The binder, an antibody Fv, covered a largely helical surface on a transcriptional regulator from Verrucomicrobiae. The patch comprised a stretch rich in arginine and lysine, a short loop, an acidic helix and a nearby nonpolar area.

Target: MNLEELGQALRHRRKVAKITQADLADLSGLSVHTLSDLESGKGNPTFEVLAKLCASMGLDIQLVPRAPGAELNE

Starting design: VH: EVQLVESGGGLVQPGGSLRLSCAASGFTFSDYQIHWVRQAPGKGLEWVASIIPLLGYTYYADSVKGRFTISADTSKNTAYLQMNSLRAEDTAVYYCARLELDEEDDNINFYAYWGQGTLVTVSS VL: DIQMTQSPSSLSASVGDRVTITCRASQSIGNSLAWYQQKPGKAPKLLIYSASTLQSGVPSRFSGSRSGTDFTLTISSLQPEDFATYYCQQSLGSPRGITFGQGTKVEIK

Numbering is sequential along each chain, rather than by an antibody scheme. Structures and outcomes alike were computed, not measured in an assay.

At the start, CDR-H1 lay against the target's Lys18, while CDR-H2 covered its Ala17, Ile19, Leu27, Ser56 and Met57. CDR-H3 ran along the target from Arg11 to Gln21, and CDR-L3 touched its Asp23.

## Round 1

Heavy-chain N109Q with light-chain R96P was predicted to enhance affinity and became the running best. In CDR-H3, Asn109 had only grazed the target's Thr20, whereas the longer glutamine packed against it. Light-chain position 96 made no lasting contact either way, but neighbouring Pro95 gained packing on the target's Ala22 and Asp26. Extra reach or a stiffer CDR-L3 may have helped.

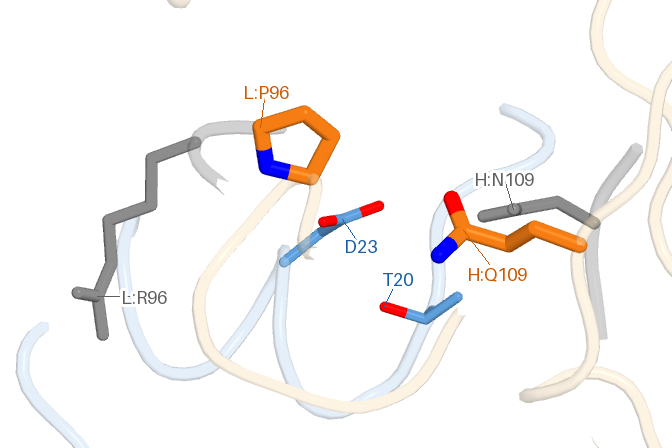
Heavy-chain N109Q and light-chain R96P with target Thr20 and Asp23, showing old side chains in gray, new ones in orange and target residues in blue. Only one of the repeated predictions is pictured each time, with dashes for its possible hydrogen bonds; only those that persist from model to model count as bonds in the text.

## Round 2

Against the running best, heavy-chain D31E with light-chain S32R was predicted to give a better binder, and both edits were kept. In CDR-H1, Asp31 had merely brushed the target. Glu31, one carbon longer, packed on the target's Val16 and hydrogen-bonded through its own backbone to Lys18. Light-chain position 32 stayed clear of the target, so the contacts pointed to the glutamate without isolating its effect.

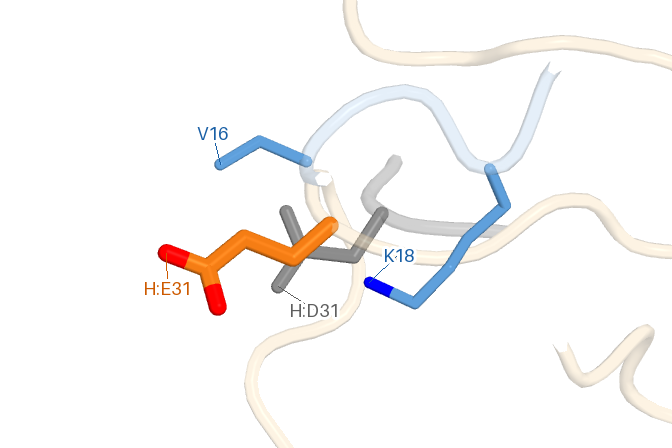
Heavy-chain D31E with target Val16 and Lys18.

## Round 3

By the model's reckoning, heavy-chain Y57H, L99V and N107T made a far weaker binder than the running best. Tyr57 in CDR-H2 had packed on the target's Leu27 and hydrogen-bonded to its Ser56 backbone. In CDR-H3, Asn107 had hydrogen-bonded to the target's Gln21, while Leu99 skimmed its Lys18. The variant could not be placed reliably, leaving the cause uncertain.

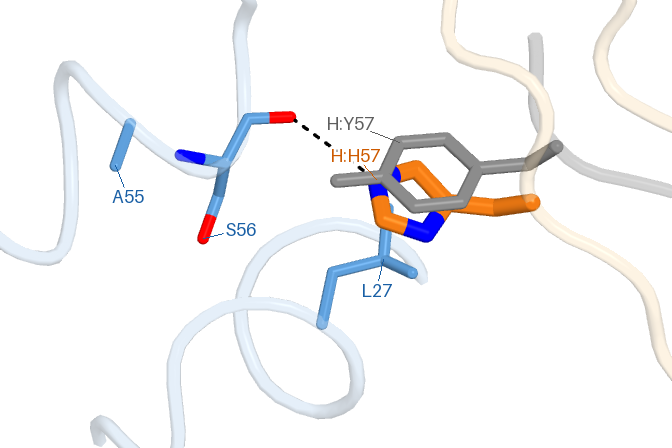
Heavy-chain Y57H with target Leu27, Ala55 and Ser56.

## Round 4

Heavy-chain A112G with light-chain L92Y and G97T was modelled as a better binder and became the running best. None of these CDR-H3 and CDR-L3 positions touched the target consistently, before or after. Heavy-chain Gln33 gained packing on the target's Lys18, but the contacts otherwise left the gain unexplained.

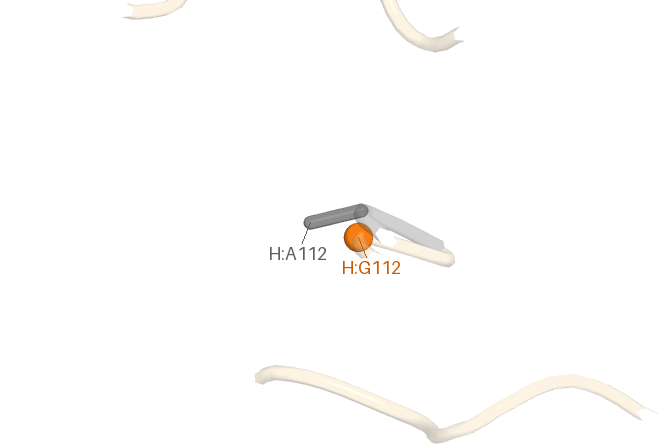
Heavy-chain A112G, with no target residue near enough to draw.

## Round 5

When heavy-chain Y57F, L99D and N107R were introduced, predicted binding was severely impaired. Asp99 formed a salt bridge with the target's Lys18, and Arg107 with its Asp23. However, the binder shifted, Phe57 came away from the target, and position 107 lost its bonds to the target's Gln21. The new charge pairs apparently did not compensate for the disturbed fit.

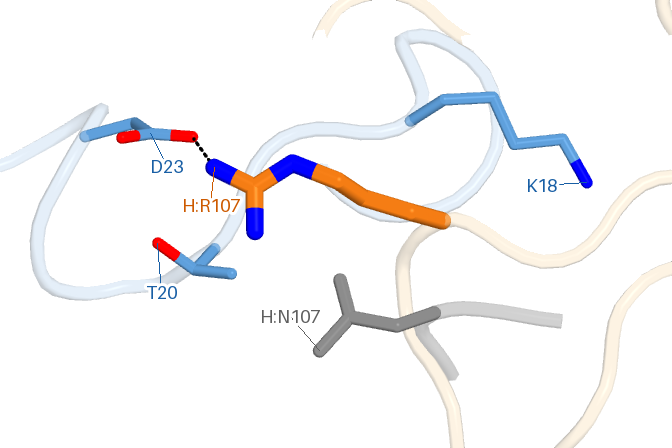
Heavy-chain N107R with target Lys18, Thr20 and Asp23, the old binder laid onto the new pose.

## Round 6

Relative to the running best, heavy-chain L99M with light-chain G93L made the predicted interaction much weaker. Heavy-chain Leu99 had been just within reach of the target's Lys18, and light-chain Gly93 of its Ala22 and Asp23. Neither replacement kept steady contact. Heavy-chain Glu31 and Gln33 also lost contacts, suggesting an indirect effect on how the loops sat.

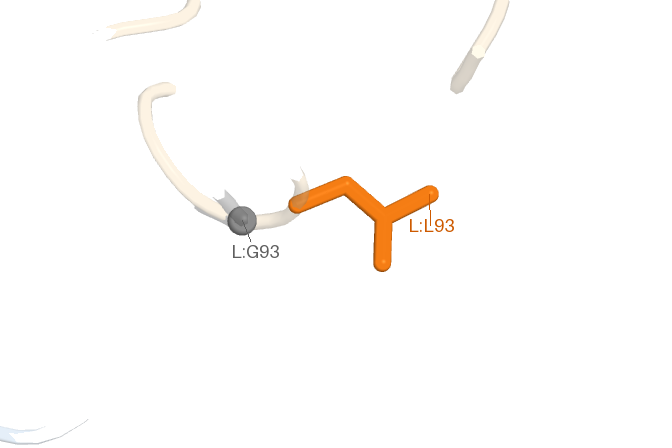
Light-chain G93L, with no target residue near enough to draw.

## Round 7

Heavy-chain L54Q with Y57F was predicted to lower affinity sharply. In CDR-H2, Leu54 had packed on the target's Arg13, Val16 and Ala17, which the polar glutamine hardly reached. Phe57 still lay against the target's Leu27 but, lacking a hydroxyl, lost the bond to its Ser56 backbone. Either loss could have mattered.

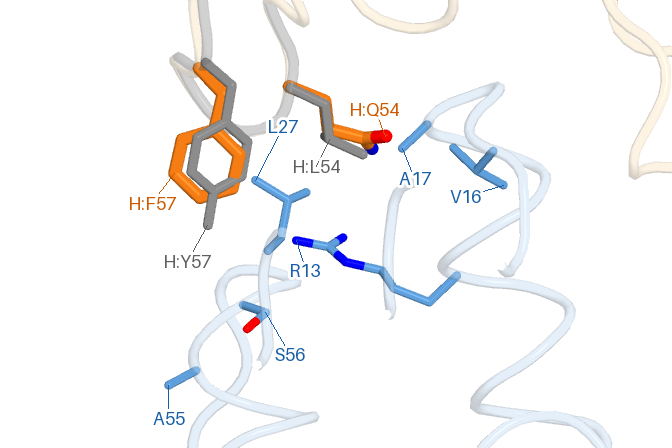
Heavy-chain Y57F and L54Q with target Arg13, Val16, Ala17, Leu27 and Ser56.

## Round 8

Heavy-chain L54F and E103Q with light-chain S94A were predicted to leave a poorer binder. Heavy-chain Phe54 kept the target's Arg13 and Ala17 but missed Val16, perhaps because a flat ring fitted less well than leucine. In CDR-H3, neutral Gln103 gave up the glutamate's salt bridge to the target's Lys15. Light-chain Ala94 packed on the target's Asp26, as serine had.

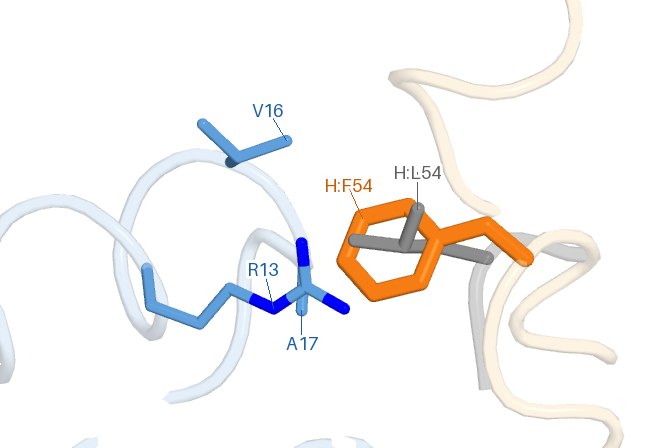
Heavy-chain L54F with target Arg13, Val16 and Ala17.

## Round 9

The model judged heavy-chain L55G with E103V far weaker than the running best. Leu55 in CDR-H2 had covered the target's Ala17 and Met57, and glycine had no side chain to do so. Val103 could not form the salt bridge to the target's Lys15. Heavy-chain Leu54 picked up the target's Met57, apparently too little to compensate.

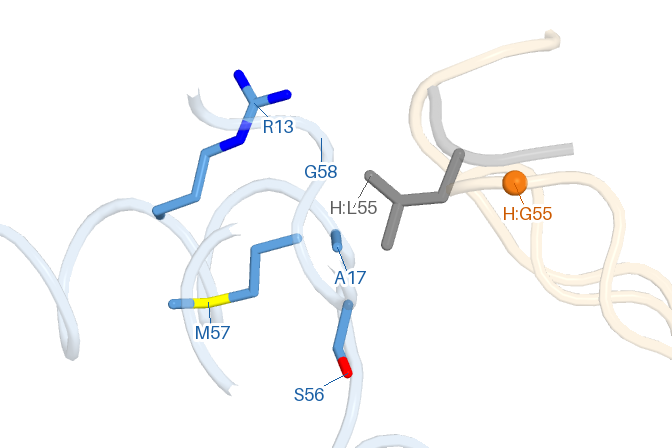
Heavy-chain L55G with target Ala17 and Met57.

## Round 10

The variant with heavy-chain Y57Q, L101Y and Q109K was a much worse binder in the prediction. Gln57 kept the target's Leu27 but lost Ser56. In CDR-H3, Tyr101 traded the target's Lys15 for Ile19 and Thr20.

Gln109 had by now been packing on the target's Thr20 and hydrogen-bonding to its Lys18 backbone and Asp23. Lysine kept only Asp23, through a salt bridge, so a neutral amide may suit this spot better.

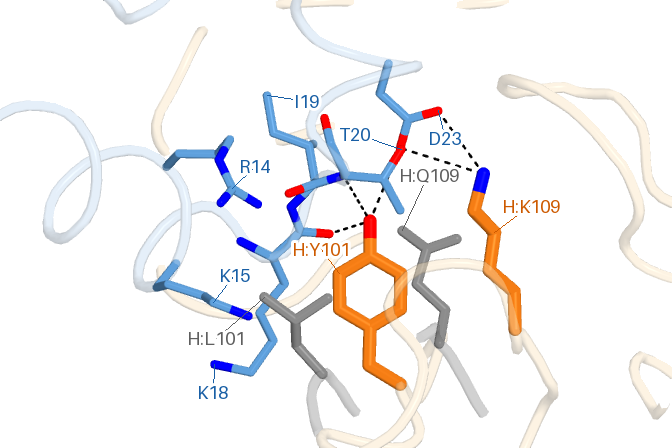
Heavy-chain L101Y and Q109K with target Lys15, Lys18, Ile19, Thr20 and Asp23.

## Round 11

With heavy-chain L99M and Q109F, the computed verdict was a large impairment. The Phe109 ring could not supply glutamine's hydrogen bonds and only grazed the target's Thr20. Met99 stayed marginal, near the target's Lys18 and Asp23. CDR-H1 lost contacts, as in round 6, so the shared methionine may also have contributed.

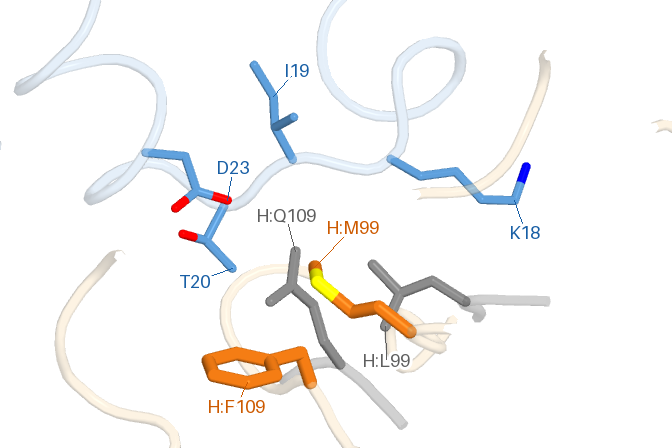
Heavy-chain Q109F and L99M with target Lys18, Thr20 and Asp23.

## Round 12

Heavy-chain Y57S with light-chain S94H weakened the predicted interaction. Light-chain His94 kept its packing on the target's Asp26 and added a hydrogen bond. Heavy-chain Ser57, however, scarcely reached the target's Leu27 and lost Ser56. A hydroxyl seemed insufficient without the ring that positioned it.

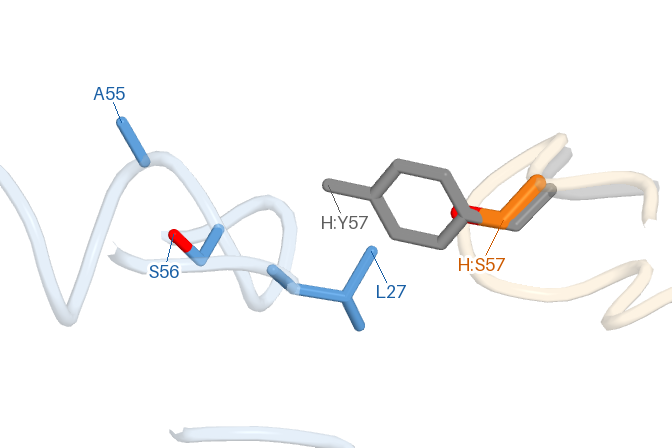
Heavy-chain Y57S with target Leu27, Ala55 and Ser56.

## Round 13

Heavy-chain Y32F with D106G was predicted to lower affinity. In CDR-H1, Phe32 packed on the target's Lys18 just as tyrosine had. In CDR-H3, Gly106 kept a backbone hydrogen bond to the target's Arg14 but lost the salt bridges to Arg11 and Arg14 and the packing on Lys15. The missing carboxylate was the likelier cause.

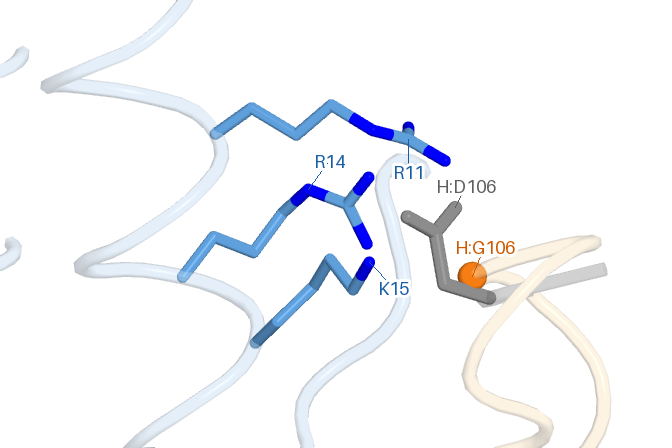
Heavy-chain D106G with target Arg11, Arg14 and Lys15.

## Round 14

Against the running best, heavy-chain I52V, L54F and N107S were predicted to give a far poorer binder. Ile52 in CDR-H2 had rested on the target's Ile19, Leu54 on its basic helix and Asn107 on its Gln21. Shortening positions 52 and 107 may have loosened the fit, but no dependable pose emerged to show it.

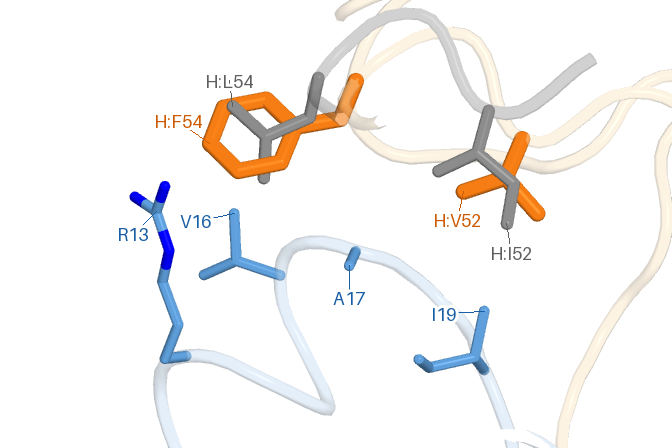
Heavy-chain L54F and I52V with target Arg13, Val16, Ala17 and Ile19.

## Round 15

By the model's reckoning, heavy-chain L101Y with N107P bound far more weakly. Tyr101 left the target's Lys15 but hydrogen-bonded to its Arg14 and Ile19 backbone. Pro107, with no polar side chain, exchanged the bonds to the target's Gln21 for packing on Thr20. Heavy-chain Gln33 lost contacts, as in round 10, hinting that the bulky tyrosine disturbed its surroundings.

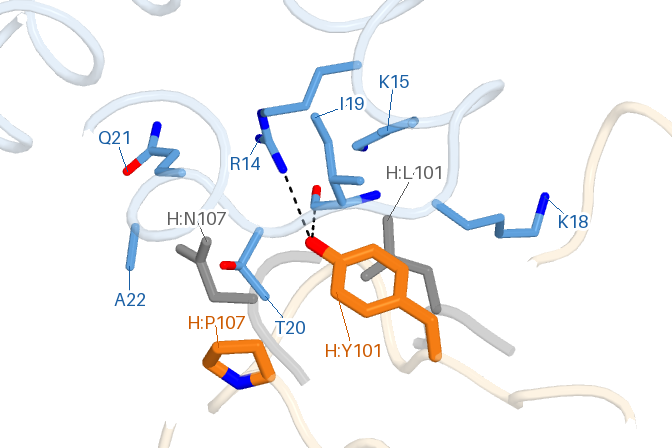
Heavy-chain L101Y and N107P with target Arg14, Lys15, Ile19, Thr20 and Gln21.

## Round 16

Heavy-chain L54V, L55D and E103W made a much worse binder in the prediction. These edits shortened one CDR-H2 leucine, put a charge where the other had met the target's Ala17 and Met57, and removed the acid paired with its Lys15. Each was a plausible liability, but the model found no trustworthy placement.

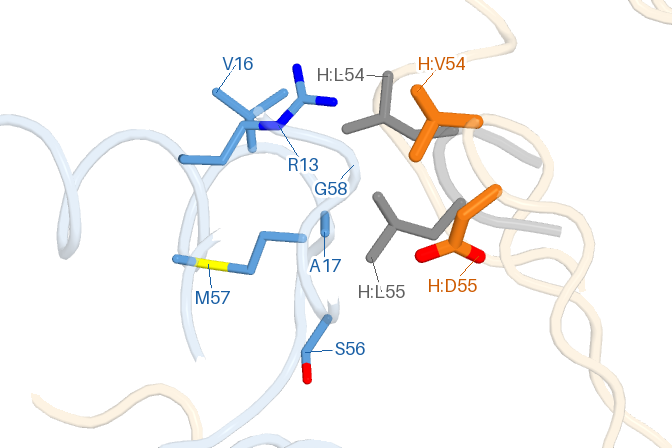
Heavy-chain L55D and L54V with target Arg13, Val16, Ala17 and Met57, the variant laid onto the earlier design's pose.

## What the predictions favored

The overall best was the round 4 design, carrying heavy-chain D31E, N109Q and A112G and light-chain S32R, L92Y, R96P and G97T. It was predicted to bind far better than the start, with moderate confidence in its interface.

Final design: VH: EVQLVESGGGLVQPGGSLRLSCAASGFTFSEYQIHWVRQAPGKGLEWVASIIPLLGYTYYADSVKGRFTISADTSKNTAYLQMNSLRAEDTAVYYCARLELDEEDDNIQFYGYWGQGTLVTVSS VL: DIQMTQSPSSLSASVGDRVTITCRASQSIGNRLAWYQQKPGKAPKLLIYSASTLQSGVPSRFSGSRSGTDFTLTISSLQPEDFATYYCQQSYGSPPTITFGQGTKVEIK

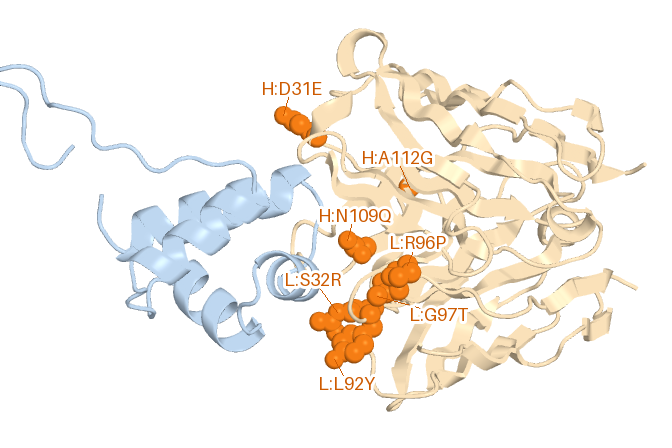
The final complex, with the target in pale blue, the binder in pale orange and side chains that differ from the start as orange spheres.

Because edits always came in groups, the preference at each position was an inference. The predicted gains came from editing marginal or noncontacting positions while leaving established contacts in place.

The heavy chain carried most of the interface. The predictions favored its acidic Asp106 and Glu103 opposite the target's Arg11, Arg14 and Lys15, and its amides Asn107 and Gln109 along the target's Lys18 to Asp23. Heavy-chain Glu31, Gln33, Leu101 and an aromatic ring at position 32 surrounded the target's Lys18. Aliphatic heavy-chain Ile52, Leu54 and Leu55 suited the target's Val16, Ala17, Ile19 and Met57, while heavy-chain Tyr57 supplied both a ring for the target's Leu27 and a hydroxyl for its Ser56 backbone. Light-chain Ser94 and Pro95 rested on the target's acidic helix.

The predictions argued against removing the CDR-H3 acids, replacing heavy-chain Tyr57 or Leu99, enlarging heavy-chain Leu101, altering the CDR-H2 leucines, or trading the amides' hydrogen bonds for new salt bridges or nonpolar side chains.